The binder covered a largely helical surface of a MarR family DNA-binding transcriptional regulator from Thermosporothrix, where nonpolar side chains lay among arginines, glutamines and a lysine. All structures and outcomes here were computed, not measured.

Target: MNPRSVDELIHLYHAVLRMMQRPTLQDWLALDITLAQMKMLLLLFHERSLPVSEAAQALGVSAPTASQQIDRLVQAGLVQRIESSLDRRYTLVSLTSAGEQLISNLRQGQKEHVGQWIESLGSDERQQLCMALEVLVRLLTPANDETKQDQ

Starting 65-residue minibinder: FGKEFEKILEKMSEKELKELLREMLKYNLGLPEEEIEARVKNMGKEQARERLMIYYLAQEFIFSD

In silico complex, binder last:
């Protein structure tokens, strides 16, 4: 069997990338959230808790705008305002358990989608896929210095 | 990383943003042309930029360690 052309390989590569990303992108589309809401949720997921002023600064919006966005997320049950134990007049903002679960499930859902595809393969097919992916990782990994590893 | 992409999108025209969004909906989401046009036809510049940023940030979050 003749090897496939470079153009065919590029086409297959792009098709695989699109197909693997579709379930993840569909999950985000189903959330029907605004960009501002997404940025706030991701910020709080990474930072755990922040004062409103720091959240506003991190997102590049005014404190009233951040507070309004926070109120909408509180109404949706995804974010909460917490009184600081160090200073009772100092309010922090963090994800609720529902908010944390929402964000964590999107990452876990992607892993499950990919895992199902991989589990449907026979052992020979899985080995071939592993070898092809290792070639791609090696080719796409930047060489920061020219130190070679013979091992 | 998202900051560089957001700056690039801010410099693009409405026409350019909508064309990029159509390509993403077609190739990455696999939507049929009639559904793509229904979503994009009446979008403004800011709405198209917002949708592109949402899709980009979703990809960055899913694949971040």
């Amino acid at each position: 069997m003749n090897p496939r052309s470079v153009d065919e390989l590029i086409h297959l590569y792009h098709a695989v990338l699109r197909m693997m990303q579709r379930p993840t992108l569909q999950d985000w589309l189903a959330l029907d959230i605004t960009l501002a809401q997404m940025k706030m949720l991701l910020l709080l997921f990474h930072e755990r808790s922040l004062p409103v002023s720091e959240a506003a600064q991190a997102l590049g919006v005014s404190a009233p705008t951040a507070s309004q966005q926070i109120d909408r997320l509180v109404q949706a049950g995804l974010v909460q305002r917490i009184e600081s134990s160090l200073d009772r007049r100092y309010t922090l903002v963090s994800l609720t358990s529902a908010g944390e679960q929402l964000i964590s499930n999107l990452r876990q859902g992607q892993k499950e989608h990919v895992g199902q595809w991989i589990e449907s393969l026979g052992s020979d097919e899985r080995q071939q896929l592993c070898m092809a992916l290792e070639v791609l990782v090696r080719l796409l990994t930047p060489a920061n210095d020219e130190t070679k590893q013979d091992q | 990383f998202g900051k560089e992409f957001e700056k690039i999108l801010e410099k693009m025209s409405e026409k350019e943003l909508k064309e990029l969004l159509r390509e993403m909906l077609k190739y990455n989401l696999g939507l049929p042309e009639e559904e793509i046009e229904a979503r994009v036809k009446n979008m403004g510049k800011e709405q198209a930029r917002e949708r592109l940023m949402i899709y980009y940030l979703a990809q960055e979050f899913i694949f971040s360690d």

The binder's fourth helix made most of the contacts, running from the target's Leu35 to Arg107. Its second helix lay against the target's Arg18, Arg22 and Leu25, and its first reached Lys39.

## Variant 1: position 61

Leucine went in place of the binder's Phe61, which sat in helix 4 against the target's Trp28, Leu42, Phe45, Ile103 and Arg107. The mutation was predicted to make a poorer binder than the starting design. No reliable pose emerged; leucine probably filled too little of this broad pocket.

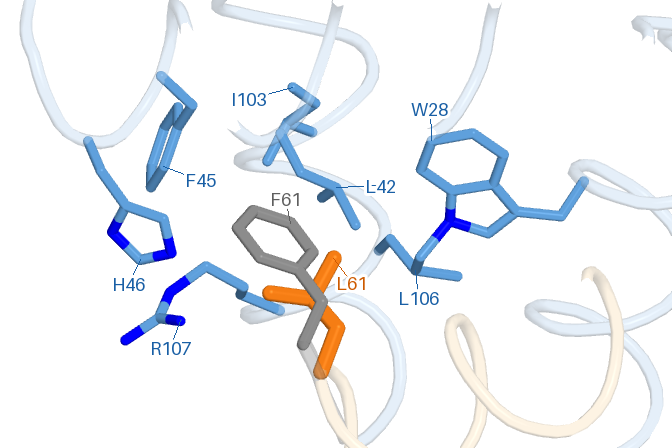
Leucine in place of Phe61 near the target's Trp28, Leu42 and Phe45, with the old side chain gray, the new one orange and target residues blue. Each close-up shows one of several predicted models, with close polar atoms joined by dashes; a bond that most other predictions lack is treated as absent in the text.

## Variant 2: positions 30 and 61

This variant had isoleucine in place of Phe61 and threonine in place of Gly30, a loop residue that grazed the target's Arg22. Calculations indicated that the pair disfavored complex formation. Placement was again uncertain. Losing the ring was a plausible cause, though threonine may also have strained the loop.

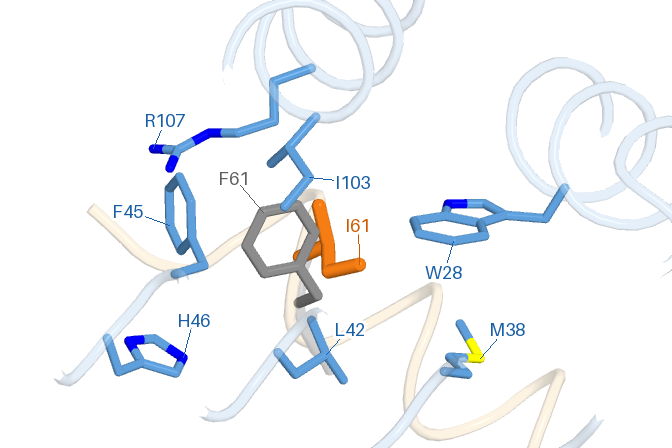
Isoleucine in place of Phe61 near the target's Trp28, Leu42 and Phe45.

## Variant 3: positions 63 and 65

Asparagine went in place of Phe63, which brushed the target's Gln110, and glutamine in place of the terminal Asp65, which had no steady partner. The modelled hold on the target tightened, and both mutations were kept. Asn63 hydrogen-bonded to the target's Gln21 as the binder's Gln59 let go, and Gln65 rested on Arg107. Amides seemed to suit this polar edge, although neither was tested alone.

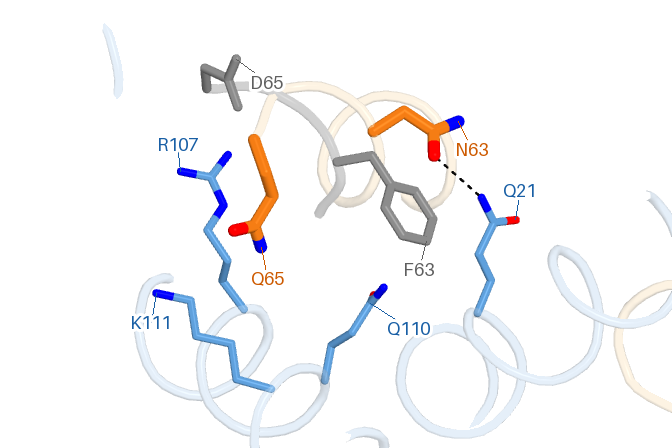
Asparagine in place of Phe63 and glutamine in place of Asp65, with the target's Gln21, Arg107 and Gln110.

## Variant 4: positions 29 and 50

Arginine went in place of both the binder's Leu29, which lay in helix 2 against the target's Leu25 and Gln26, and Glu50, in helix 4 against Leu35. The pair was expected to lower affinity sharply. No dependable pose was found. Either arginine could have brought charge against a target leucine.

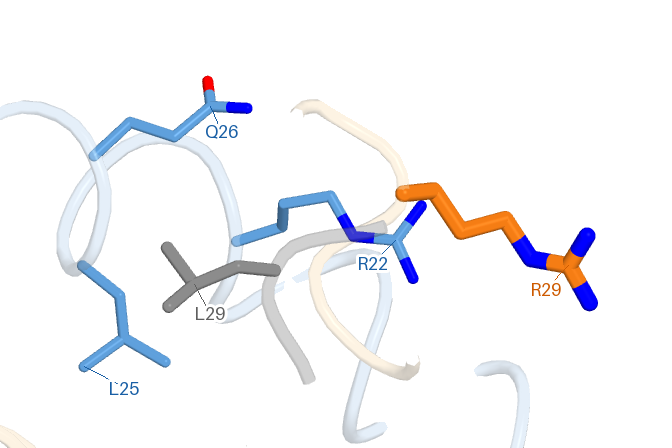
Arginine in place of the binder's Leu29, laid onto the earlier design's pose beside the target's Arg22, Leu25 and Gln26.

## Variant 5: positions 1 and 6

Tyrosine went in place of Phe1, which had no steady contact, and arginine in place of Glu6, the helix 1 salt-bridge partner of the target's Lys39. The predicted result was a loss relative to the best design so far. Neither new residue engaged the target, and reversing the charge opposite Lys39 was the likelier cause.

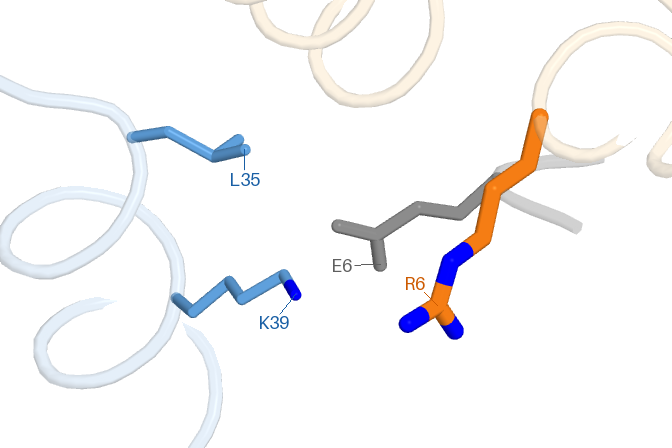
Arginine in place of Glu6, with the target's Leu35 and Lys39.

## Variant 6: positions 39 and 63

The binder received tryptophan in place of Arg39, a helix 3 residue skimming the target's Leu29, and threonine in place of Asn63, the partner of Gln21. Its modelled interaction was weaker than that of the best design so far. Trp39 found no partner and Thr63 only grazed Gln21, perhaps being too short to hydrogen-bond there.

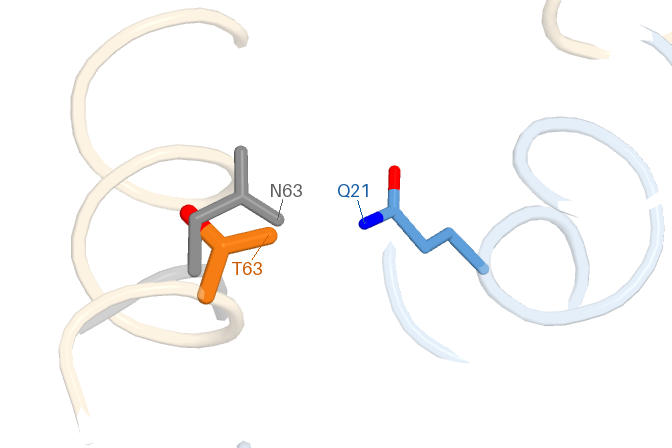
Threonine in place of Asn63, with the target's Gln21.

## Variant 7: positions 6 and 62

Tyrosine went in place of the salt-bridging Glu6, and glutamate in place of Ile62, which touched the target's Thr24, Leu25 and Gln110 from helix 4. This was predicted to leave a far poorer binder. The pose was unresolved. Losing an ion pair and pressing a carboxylate against a partly nonpolar patch could each have contributed.

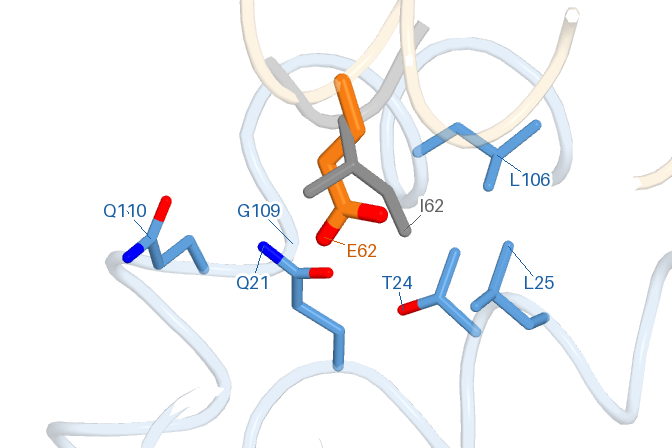
Glutamate in place of Ile62 near the target's Thr24, Leu25 and Gln110.

## Variant 8: position 6

Lysine in place of Glu6, opposite the target's Lys39, was the only mutation. Calculations indicated that it disfavored the complex. Lys6 made no lasting contact. All three replacements here had removed the negative charge, suggesting that the salt bridge mattered.

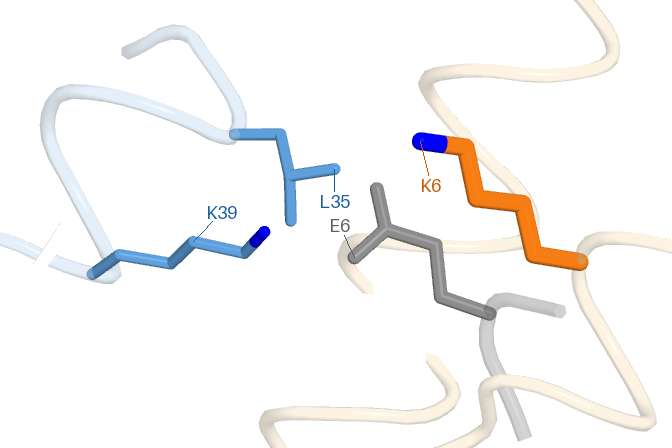
Lysine in place of Glu6, with the target's Leu35 and Lys39.

## Variant 9: positions 29 and 50

Glutamate went in place of the binder's Leu29, next to the target's Leu25 and Gln26, and alanine in place of Glu50, next to Leu35. The predicted hold loosened greatly, and the binder could not be placed reliably. Position 29 may have tolerated neither charge, but Glu50 had changed both times too.

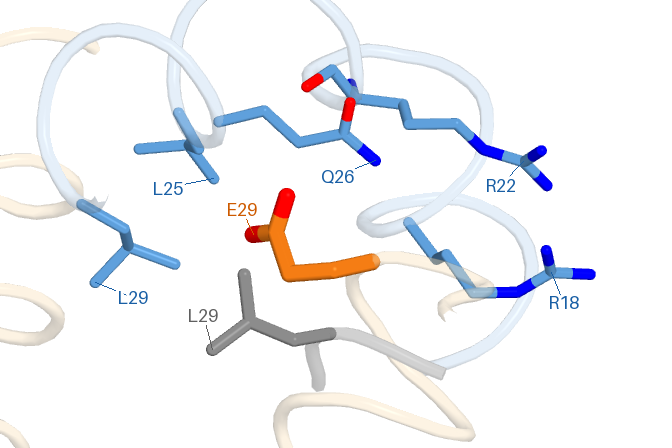
Glutamate in place of the binder's Leu29 near the target's Arg22, Leu25 and Gln26.

## Variant 10: position 61

Arginine went in place of Phe61, whose ring now lay among the target's Leu42, Phe45, Ile103, Leu106 and Arg107. The mutation was expected to cut affinity severely. No trustworthy pose remained. Beyond removing the ring, it probably forced positive charge into a greasy pocket bordered by Arg107.

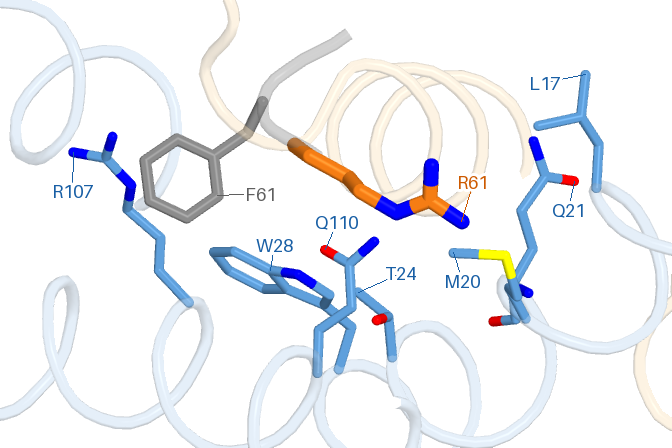
Arginine in place of Phe61, with the target's Thr24, Trp28 and Arg107.

## Variant 11: positions 29 and 62

Phenylalanine went in place of the binder's Leu29 and valine in place of Ile62, both neighbors of the target's Leu25. Predicted binding was about level with the best design so far, which was retained. Phe29 touched the target's Leu25 and Leu29, with a backbone hydrogen bond to Gln26, while Val62 reached only Thr24. Added packing at one site may have offset losses at the other.

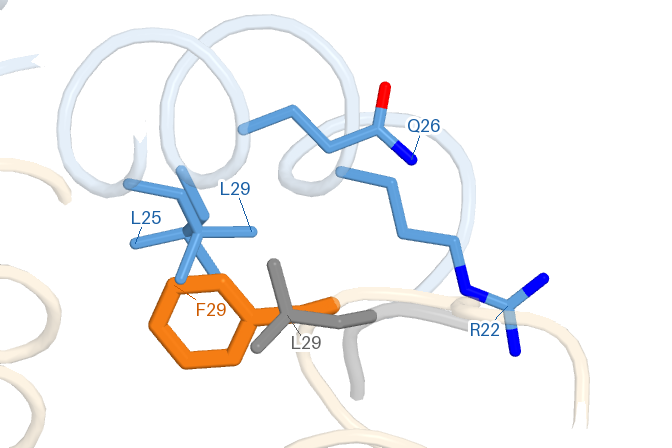
Phenylalanine in place of the binder's Leu29, with the target's Leu25, Gln26 and Leu29.

## Variant 12: positions 27 and 30

Glutamine went in place of Tyr27, whose helix 2 backbone hydrogen-bonded to the target's Arg18 and Arg22, and tyrosine in place of Gly30, beside Arg22. The computed interaction was weaker. Neither new residue held a contact, and the binder's Asn28 also released Arg22. A shifted backbone at the end of the helix could explain this.

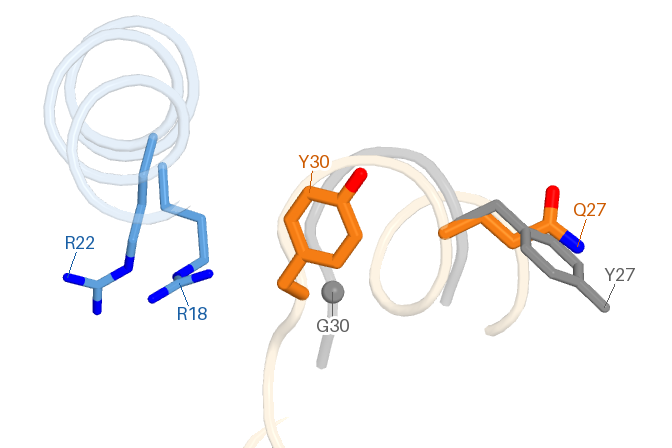
Glutamine in place of Tyr27 and tyrosine in place of Gly30, with the target's Arg18 and Arg22.

## Variant 13: positions 51 and 57

In helix 4, leucine went in place of Arg51, which grazed the target's Leu29, and phenylalanine in place of Leu57, which lay on Met38 and Lys39. A poorer binder was predicted. Leu51 remained peripheral and Phe57 added the target's Leu35, while the binder's Phe61 lost its backbone bond to Arg107. These contacts offered no clear explanation.

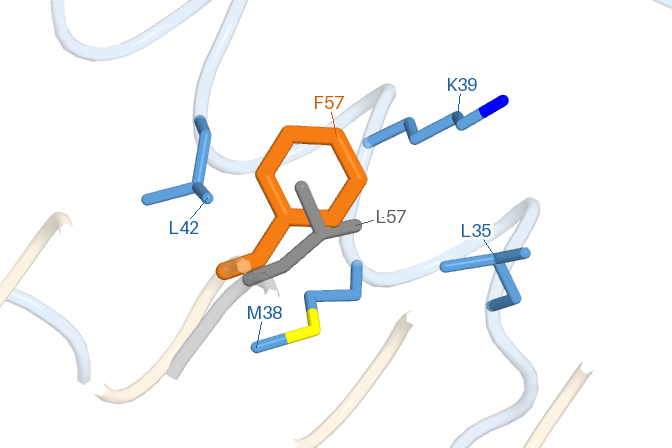
Phenylalanine in place of Leu57, with the target's Leu35, Met38 and Lys39.

## Variant 14: position 1

Tyrosine in place of Phe1, which lacked a steady partner, was tried alone. Calculations indicated that it was roughly neutral toward complex formation, and it was not kept. Tyr1 also stayed clear of the target, which pointed to Arg6 as the liability in variant 5.

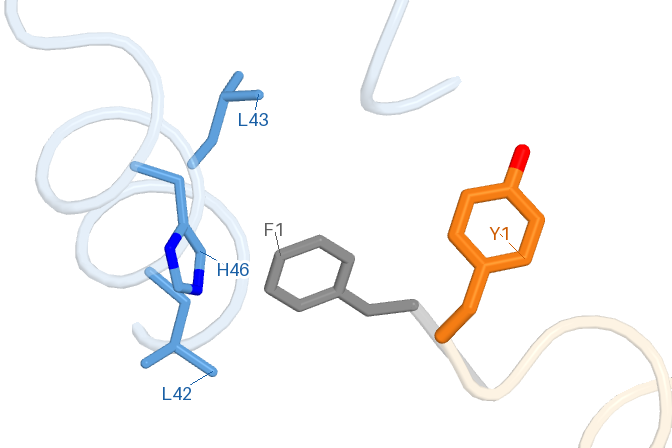
Tyrosine in place of Phe1, with the target's Leu42, Leu43 and His46.

## Variant 15: position 62

Methionine went in place of Ile62, against the target's Thr24, Leu25 and Gln110. The modelled hold tightened, and the mutation was carried forward. Met62 kept Thr24 and Leu25 and reached Gln21 and Leu106. A long, flexible, uncharged side chain apparently fitted this patch better than a branched one.

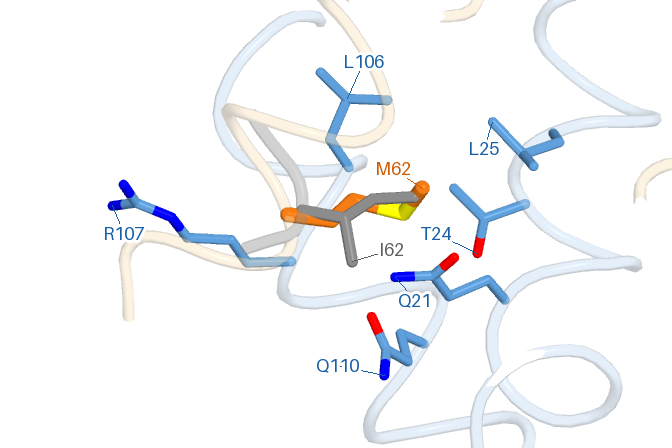
Methionine in place of Ile62, with the target's Gln21, Thr24, Leu25 and Leu106.

## Variant 16: positions 58 and 59

Midway along helix 4, glutamine went in place of Ala58, which touched the target's Leu106, and isoleucine in place of Gln59, which touched Leu25. The pair was expected to raise affinity, and both were kept. Gln58 spanned the target's Leu25, Trp28, Met38 and Leu106, while Ile59 stayed on Leu25. Filling space left by alanine and giving the leucine a nonpolar partner could both have helped.

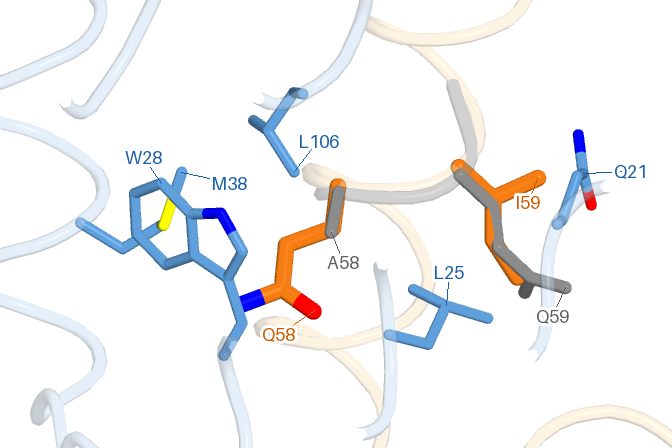
Glutamine in place of Ala58 and isoleucine in place of Gln59, with the target's Leu25, Trp28, Met38 and Leu106.

## Variant 17: positions 1 and 51

Histidine went in place of Phe1, by now resting on the target's Leu42 and Leu43, and lysine in place of Arg51, now hydrogen-bonded to the backbone of Ile33. The predicted result was a gain over the best design so far, and both were kept. His1 made no steady contact, while Lys51 formed a salt bridge with the target's Asp32. That ion pair was a plausible cause, though it was not isolated.

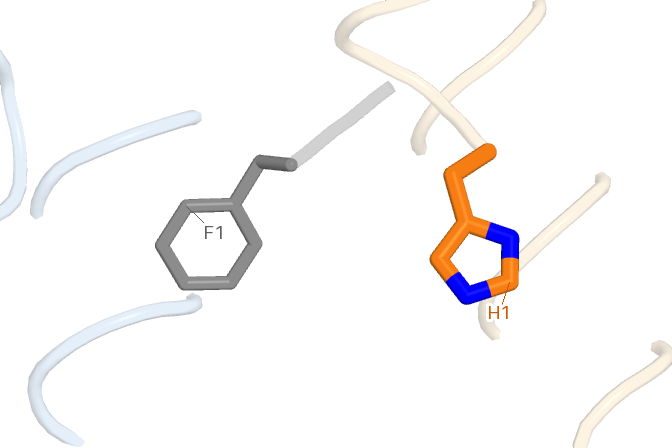
Histidine in place of Phe1, with the old binder laid onto the new pose and no target residue close enough to draw.

## The resulting design

Variant 17 was the best overall, with a confidently modelled interface and predicted binding far better than at the start.

Final binder: HGKEFEKILEKMSEKELKELLREMLKYNLGLPEEEIEARVKNMGKEQAREKLMIYYLQIEFMNSQ

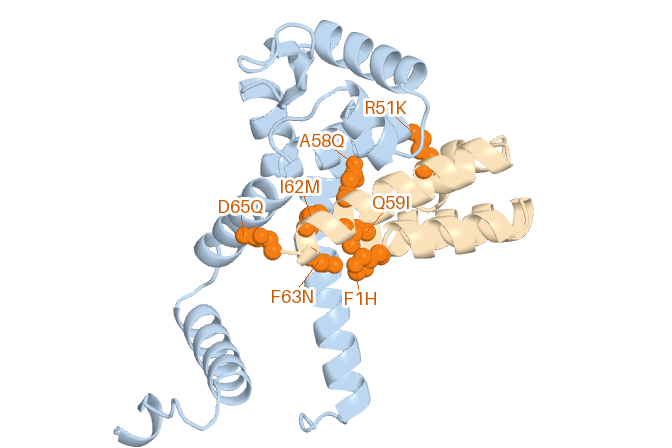
The whole final complex, with the target pale blue, the binder pale orange and side chains that differ from the start as orange spheres.

## What the predictions favored

Helix 4 carried the interface. The predictions favored an aromatic ring at binder position 61, in the target's Leu42, Phe45 and Ile103 pocket, and methionine at 62, reaching from Thr24 to Leu106. Glutamine at 58 with isoleucine at 59 suited the target's Leu25 and Trp28 region, and a nonpolar residue at 29 covered Leu25 from helix 2.

Around this core they favored polar partners: the binder's Glu6 for the target's Lys39, Lys51 for Asp32 and Asn63 for Gln21, the latter two introduced only alongside other mutations. They argued against aliphatic or charged replacements at 61 and positive charge at 6. On evidence from paired mutations, they also discouraged charge at 29 or 62, replacing Glu50, and disturbing the Tyr27 to Gly30 stretch beside the target's Arg18 and Arg22.